# Mutating a minibinder against a Campylobacter NYN domain-containing protein

The target is an NYN domain-containing protein from Campylobacter.

Target sequence: MKIALYFDCQNVSHVFLRDVISYCQNEHYEIIIKKAYKDFTKHCGWDEVLQASDIEFVHVFNCKSNCADLSLCLDALEDIMVSTQIDAIGIISSDCDFMPLTIKLKKLGKIVLGFGEQKTKQSAKDAYSNFILLHRQIDKICDLSDIVQAVKESSGSNSYVCNAKVVNFLQNKGNKVKPTDYGFTSWKNLYESNAQIFKIKSDFKSDLAVALV

Starting binder sequence: MRRIRRLKDNRYLIEMPGNRYVVFLRHPRTDRGFIIPAKYRDGRWPILDIFEATDDPDEAWRIAEAIAR

A model of the two together, with the target as the first chain:
Amino acid sequence: MKIALYFDCQNVSHVFLRDVISYCQNEHYEIIIKKAYKDFTKHCGWDEVLQASDIEFVHVFNCKSNCADLSLCLDALEDIMVSTQIDAIGIISSDCDFMPLTIKLKKLGKIVLGFGEQKTKQSAKDAYSNFILLHRQIDKICDLSDIVQAVKESSGSNSYVCNAKVVNFLQNKGNKVKPTDYGFTSWKNLYESNAQIFKIKSDFKSDLAVALV
Amino acid sequence: MRRIRRLKDNRYLIEMPGNRYVVFLRHPRTDRGFIIPAKYRDGRWPILDIFEATDDPDEAWRIAEAIAR
């Protein structure tokens, strides 16, 4: 099956590019079109990634985050009109603004894959032929398993433990010891972003303390 | 007063009252195409719907007026 991919770069992070490409390859799609849509007057993480790839750049004007892109819609419709080889369309965006495009493409007999993050509205997910959830590395429990073990072993029995002990445990096991190694700006940010797993408090000694929920 | 502007080969912008726009995307080899009504808002072009039509400008205008109501 041949697929055309359209990346809403104003909406989806560049860290997911490899995940999208790998999914298509693992599902045996032949990727014949790749187009990326952003305001190239503004620097972001996409700039470096796009220079290293064979993705067509499409400049969009004055878009804010979550901007629906008329150019993406027009390009997708035009590409299917001029090429009978396109079996599937991939839309990489968490925005619901592409539901009219998705509905029309499906009526034209195309498979429409949506790639989006957890925040994607259910109505948008339901409109696609298939929806592929893009996980940030931090959303996977197995990716945080070293930290969970460190908190568990350092605290003993669900009591709060200072973050310095957690980091020391990680270091002694030869694990990553920086929050940036796990995709976070700080340990506080890591724990707050994973409140289903961790609970935190600050003591008056300015140390961060953590426990498992 | 109709304002029709060619954006690109086979793409025509039709300006409507109230910051609304209709794009006609013409098939390069037939008399068919798509009518894409859009509204410019807050730096965005939300797509309202996508219609199939012929390359008749009056049909594109009628569709755009119906949506503007």
């Amino acid at each position: 099956m041949k697929i055309a991919l359209y990346f809403d770069c104003q909406n989806v992070s560049h860290v997911f590019l490899r995940d999208v490409i790998s999914y298509c390859q693992n599902e045996h799609y032949e990727i014949i079109i790749k187009k990326a849509y952003k305001d190239f007057t503004k620097h972001c993480g996409w700039d470096e990634v796009l220079q290293a790839s064979d993705i067509e750049f499409v400049h969009v004007f004055n878009c804010k985050s979550n901007c629906a892109d008329l150019s993406l819609c027009l390009d997708a419709l035009e590409d299917i009109m001029v090429s009978t080889q396109i079996d599937a369309i991939g839309i990489i965006s968490s925005d619901c603004d592409f539901m009219p495009l998705t509905i029309k493409l499906k009526k034209l007999g195309k498979i429409v894959l949506g790639f989006g993050e957890q925040k994607t509205k259910q109505s948008a997910k339901d409109a696609y032929s298939n929806f592929i959830l893009l996980h940030r590395q931090i959303d996977k429990i197995c990716d945080l398993s070293d930290i969970v073990q460190a908190v568990k072993e350092s605290s003993g029995s669900n009591s709060y433990v200072c973050n310095a002990k957690v980091v020391n445990f990680l270091q002694n096991k030869g694990n990553k010891v920086k929050p940036t190694d796990y995709g976070f700006t700080s340990w506080k940010n890591l724990y707050e972003s994973n409140a289903q797993i961790f609970k935190i408090k600050s003591d008056f000694k300015s140390d961060l303390a953590v426990a498992l929920v | 007063m109709r304002r029709i502007r060619r954006l690109k080969d086979n793409r025509y912008l039709i300006e409507m009252p109230g910051n609304r726009y209709v794009v006609f995307l013409r098939h390069p080899r037939t008399d068919r195409g798509f009518i894409i009504p859009a509204k410019y808002r807050d730096g965005r072009w939300p797509i309202l719907d996508i219609f199939e039509a012929t390359d008749d400008p009056d049909e594109a205008w009628r569709i755009a007026e119906a949506i503007a109501r």

Every structure and effect described here comes from computer prediction, not from measurement.

## 1. R11T and I50H

Predicted affinity falls sharply when the starting binder, our first reference, takes R11T and I50H. Binder R11 ordinarily lies against target L74 and forms salt bridges with D75 and E78, while binder I50 nestles among target L77, L101 and K104. The mutant has no reliable docked structure. Threonine is short and uncharged, and histidine brings polarity to a greasy patch, so either could be responsible.

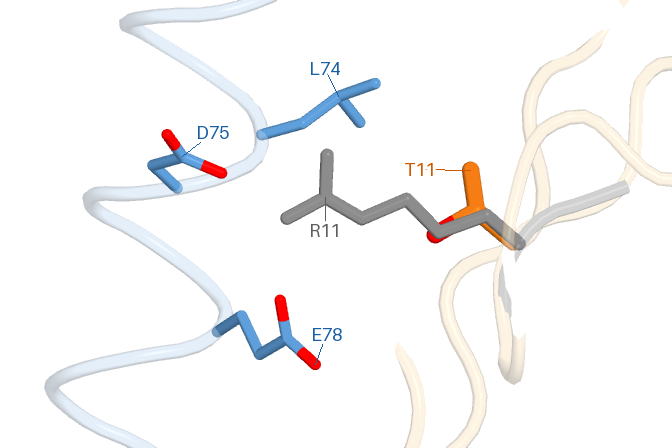
R11T beside target L74, D75 and E78, with the old side chain gray, the new one orange and target residues blue. Dashes in these pictures mark polar contacts in a single prediction; a bond that most other predictions lack is treated as absent in the text.

## 2. W45H

With W45H alone, predicted affinity drops steeply. The reference's loop tryptophan rests on target L70, whereas the mutant cannot be placed with confidence. Histidine is also aromatic, but its smaller, more polar ring probably offers too little hydrophobic surface.

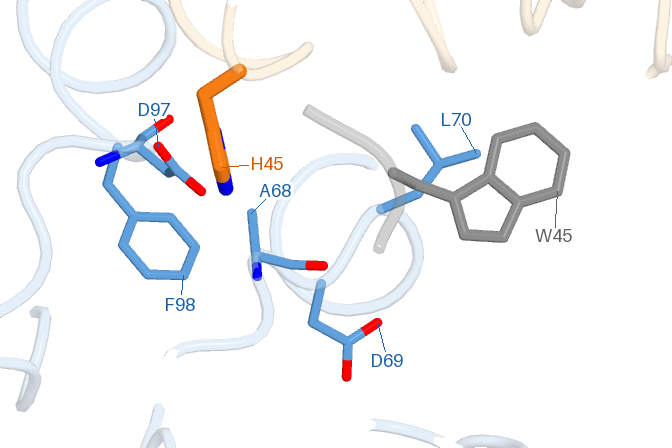
W45H laid onto the earlier pose, near target D69, L70 and D97.

## 3. R11K and D42Q

Combining R11K with D42Q lowers predicted affinity greatly. Binder K11 still reaches target L74 and E78, but the salt bridge to D75 is gone. Binder D42 only grazed target K64, and glutamine finds no stable partner. Binder I36 and I47 also lose touch with target L74 and L70, respectively. Arginine's broad guanidinium group may span neighboring acids better than lysine's amine, though D42Q could share the blame.

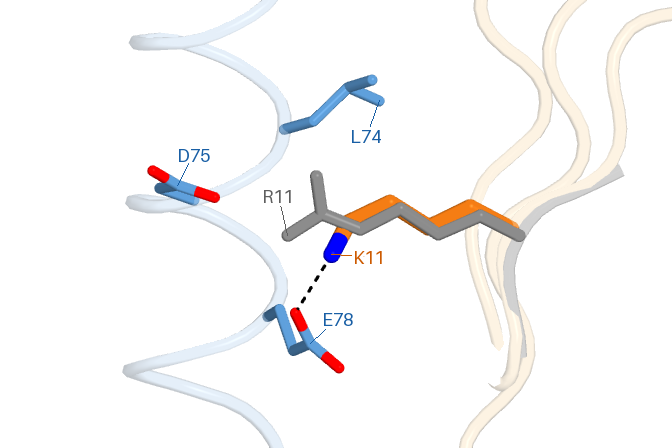
R11K beside target L74, D75 and E78.

## 4. H27I and E52D

Predicted affinity rises with H27I and E52D. Binder H27 packed against target M81 and hydrogen-bonded to its backbone; isoleucine keeps only the packing. Binder D52, though shorter than glutamate, preserves the salt bridge to target K104. Elsewhere, binder L25 lets go of target E78 and M81, and binder I36 of target L74.

A nonpolar side chain may suit the methionine better, but these contacts do not explain the gain, and neither mutation can be credited alone. Both carry forward in the new reference.

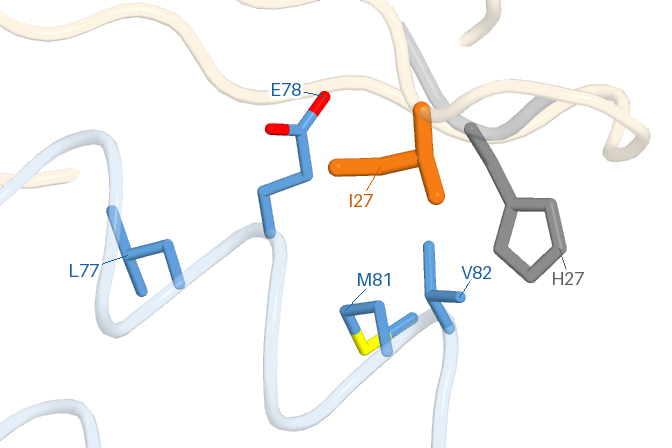
H27I among target L77, E78, M81 and V82.

## 5. R11Y and P28S

R11Y with P28S brings a large fall in predicted affinity, and no dependable pose emerges. Tyrosine cannot supply the positive charge that binder R11 presents to target D75 and E78. Binder P28 sits against target E78 and V82, and serine would both shrink that nonpolar surface and loosen the loop. Either loss may matter.

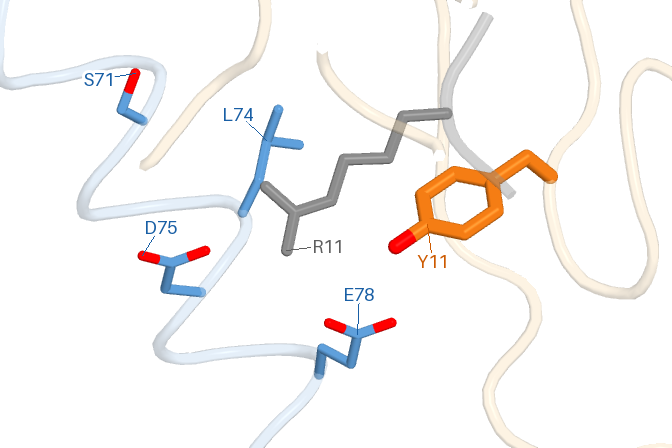
R11Y laid onto the earlier pose, near target L74, D75 and E78.

## 6. L7N

Under L7N, predicted affinity falls. Neither side chain at this position in the binder's first strand touches the target consistently, so contacts offer no explanation. Asparagine is less suited to β-strands than leucine and might unsettle the fold.

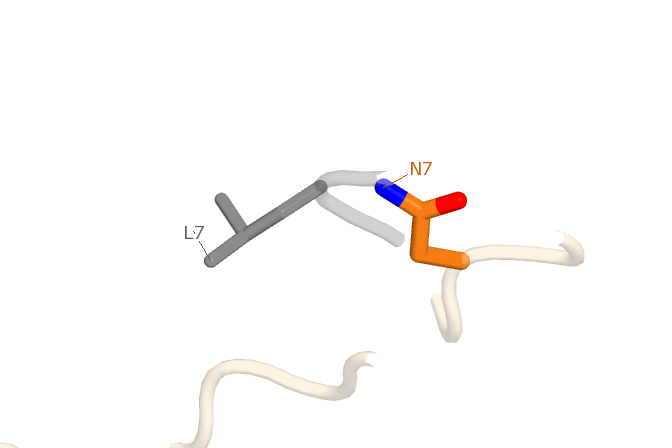
L7N, with the old binder laid onto the new pose and no target residue close enough to draw.

## 7. L25S and W45Q

The mutant carrying L25S and W45Q falls far below the reference in predicted affinity. Binder L25 covers L74 and L77 on a target helix, while W45 now only brushes target D69 and L70. With both replaced by smaller, polar residues, the docking becomes uncertain. Lost hydrophobic surface is a plausible cause, consistent with W45H, but the two effects cannot be separated.

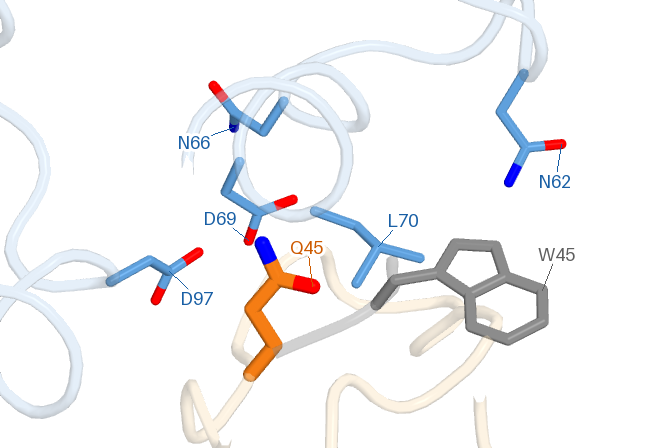
W45Q laid onto the earlier pose, near target D69, L70 and D97.

## 8. I27S

Predicted affinity declines with I27S. Where the binder's isoleucine packed against target M81, serine hardly reaches it. Binder N10 gains a hydrogen bond to target E78, and binder L25 regains E78 and M81, yet these do not make up the difference. This single mutation suggests that nonpolar bulk at position 27 is valuable, without settling whether isoleucine beats the original histidine.

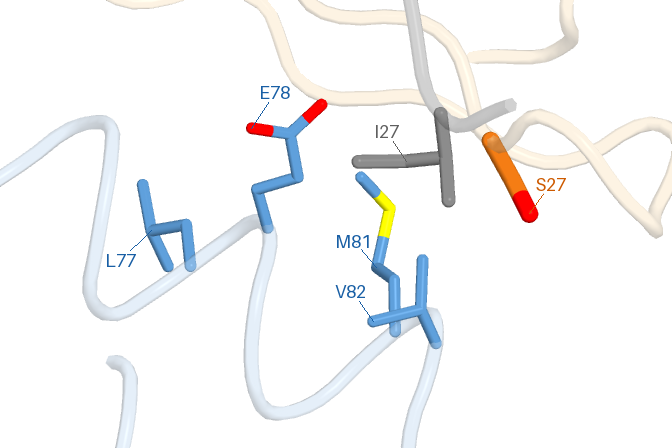
I27S among target L77, E78, M81 and V82.

## 9. R32M and L48R

Together, R32M and L48R cut predicted affinity severely. In the reference, binder R32 leans on target M81 and binder L48 skims target P100; the mutant yields no trustworthy complex. Methionine could in principle keep the packing. Arginine at 48 might be unwelcome near the nonpolar proline and the target's positive K104, but that is conjecture.

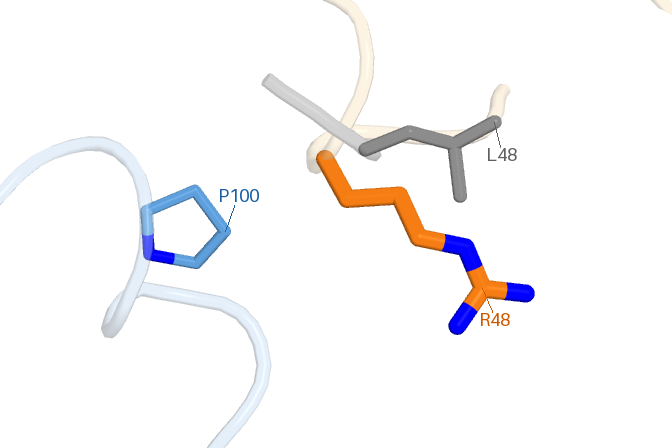
L48R beside target P100.

## 10. I50V and D52Y

A steep fall in predicted affinity follows I50V and D52Y, and the binding pose is unresolved. Valine trims the binder side chain that fills the space between target L77, L101 and K104. Tyrosine removes the binder's charge partner for that same lysine. Both changes could weaken this patch, so the result does not show whether valine alone would be tolerated.

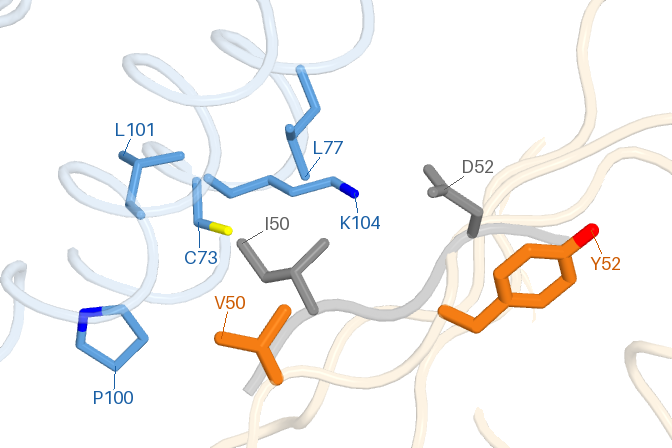
I50V and D52Y laid onto the earlier pose, near target L77, L101 and K104.

## 11. F34W and Y40R

Introducing F34W and Y40R sends predicted affinity down sharply, leaving no credible pose. Binder F34 fits among target L77, M81, K104 and L108, whereas binder Y40 has no lasting target contact. Tryptophan may be too large for the phenylalanine's site, although an indirect effect of Y40R remains possible.

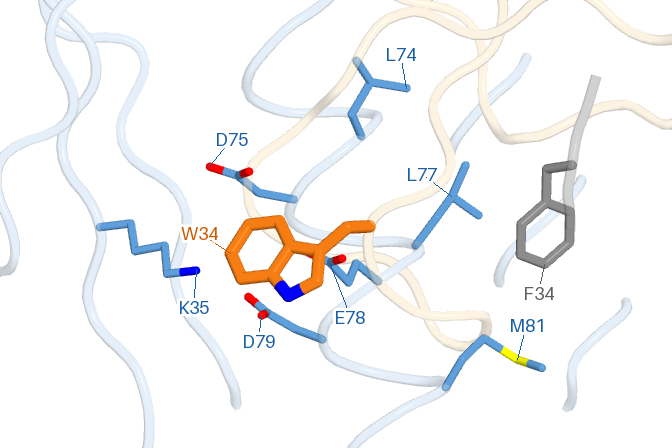
F34W laid onto the earlier pose, near target L74, L77, E78 and M81.

## 12. L7Q and R11I

For L7Q plus R11I, predicted affinity is far lower, and the binder's placement is uncertain. Isoleucine might still pack on target L74, but it cannot replace the arginine's salt bridges to target D75 and E78. Binder L7 makes no regular contact, yet a polar replacement there was already costly on its own, so both mutations are suspects.

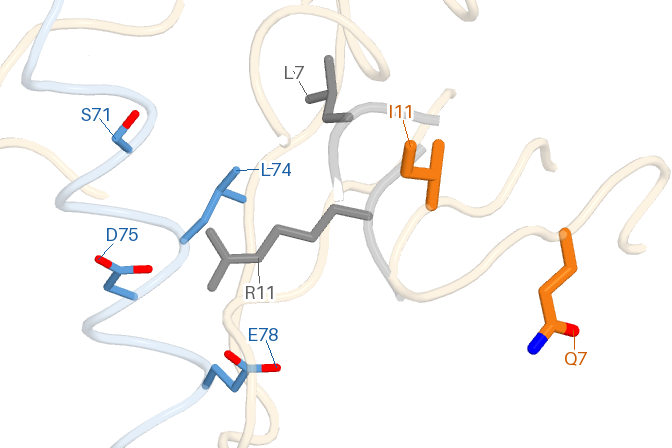
R11I and L7Q laid onto the earlier pose, with target L74, D75 and E78.

## 13. A38L

A38L raises predicted affinity. The alanine, in the binder's fourth strand, had no steady hold on the target, while leucine extends to target L70. Binder I47 also picks up target P100, as binder I36 releases target L77. The likely benefit is extra hydrophobic burial where alanine was too short to provide it. This mutant becomes the reference, retaining H27I and E52D.

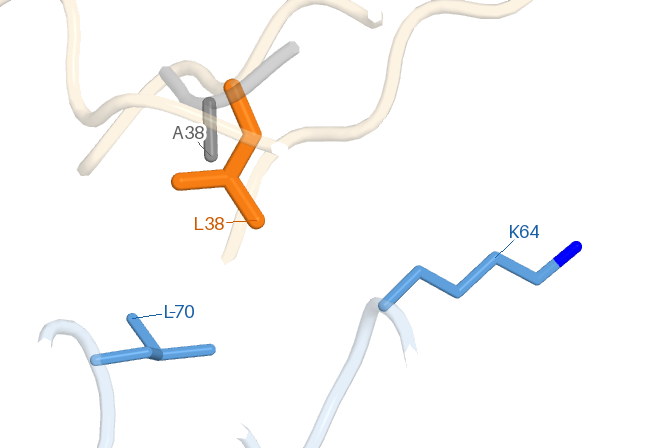
A38L beside target K64 and L70.

## 14. R2I and F24L

Predicted affinity goes down with R2I and F24L. Neither binder position engages the target steadily before or after, so the contacts leave the result unexplained. F24 lies in a strand between the interface residues V23 and L25, and shrinking it might alter their support.

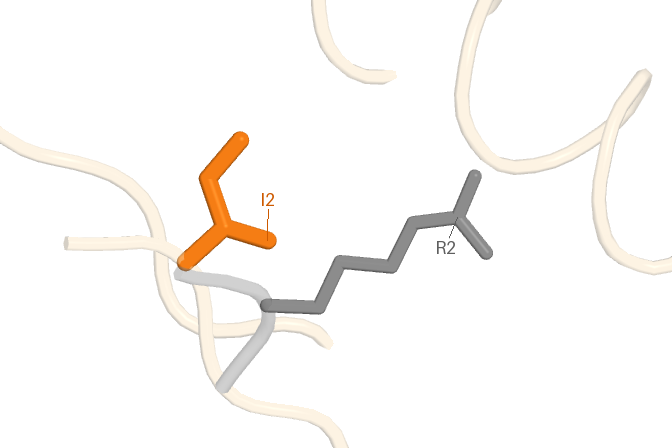
R2I, with the old binder laid onto the new pose and no target residue near enough to draw.

## 15. R5I and W45H

Pairing R5I with W45H produces a large drop in predicted affinity. Binder R5 loses its faint touch on target S65. Binder W45 packs against target K64 in the current reference, but histidine holds no stable contact, and neighboring binder R44 loses its salt bridge to target D69. The tryptophan may help position this loop, though R5I could contribute to the drop.

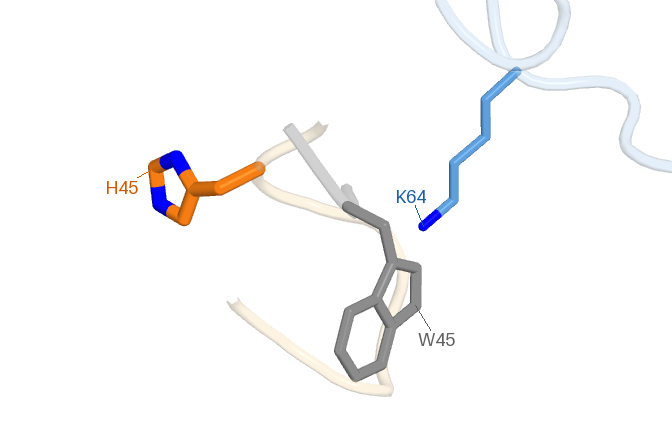
W45H beside target K64.

## 16. F34Y and D52K

With F34Y and D52K, predicted affinity plunges and no convincing pose remains. Tyrosine adds a hydroxyl to the binder ring that sits among target L77, M81, K104 and L108, a mostly nonpolar site. Lysine at binder position 52 would turn attraction to target K104 into repulsion. Either mismatch could account for the fall.

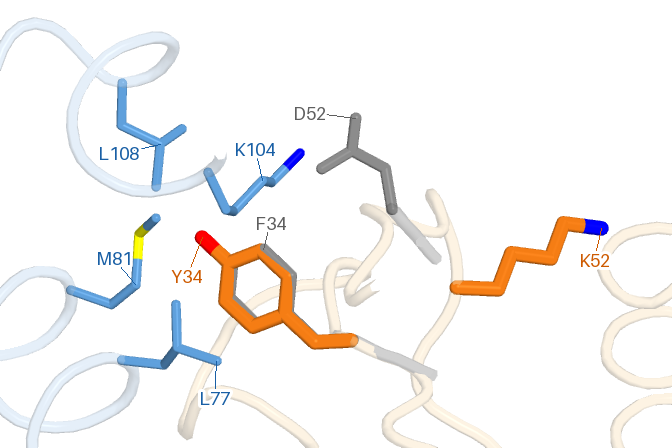
F34Y and D52K near target L77, M81, K104 and L108.

## 17. R26Y and W45H

R26Y alongside W45H reduces predicted affinity. Binder position 26 loses a marginal contact with target E78, and H45 merely grazes target D97 instead of packing on K64. The salt bridge from binder R44 to target D69 disappears again.

Binder N10, L25 and I27 gain contacts with target E78, while binder P28 loses E78 and V82. This rearrangement may explain why the fall is milder than in the other W45H mutants, but R26Y's effect is not isolated.

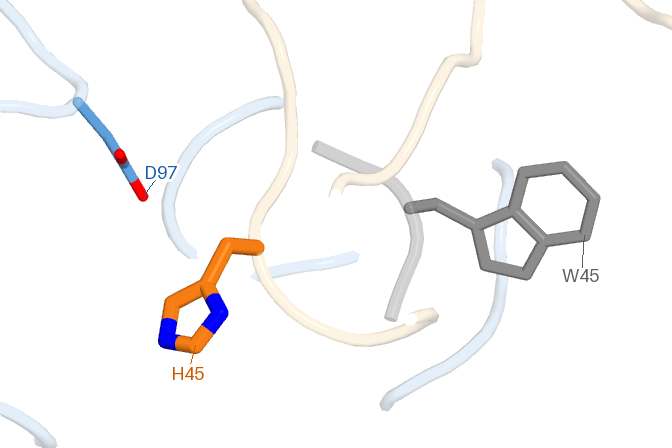
W45H near target D97, with the old binder laid onto the new pose.

## The final design and what the target favors

The best design is mutant 13, which carries H27I, A38L and E52D. Its predicted affinity is far above that of the start, and its interface is modelled with confidence.

Final binder sequence: MRRIRRLKDNRYLIEMPGNRYVVFLRIPRTDRGFIIPLKYRDGRWPILDIFDATDDPDEAWRIAEAIAR

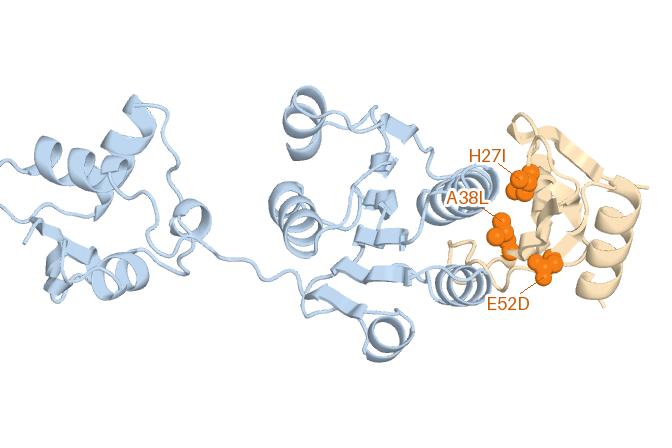
The final complex, with the target pale blue, the binder pale orange and the side chains changed by H27I, A38L and E52D as orange spheres.

The predictions favor a binder that covers the target's helical strip of L70, L74, L77 and M81 with well-fitted nonpolar side chains. Binder V23, L25, I27, F34, L38 and I47 do this, and I50 extends the cover to target L101. Single mutations support leucine over alanine at 38, isoleucine over serine at 27, and tryptophan over histidine at 45. In the final model, binder W45 and Y21 meet target K64, while binder P28 and R32 border target V82 and M81, respectively.

Around this core, the predictions favor complementary charges: binder R11 for target D75 and E78, binder R44 for target D69, and an acid at binder position 52 for target K104. Every mutant that replaces R11, F34 or I50, or removes the acid at 52, has much lower predicted affinity, although each also carries a second mutation.

The changes to avoid, by these predictions, are smaller or more polar residues on the hydrophobic face, a larger ring at 34, and lost or reversed charges in the salt bridges. Even binder positions away from the target, such as L7, can be costly to change.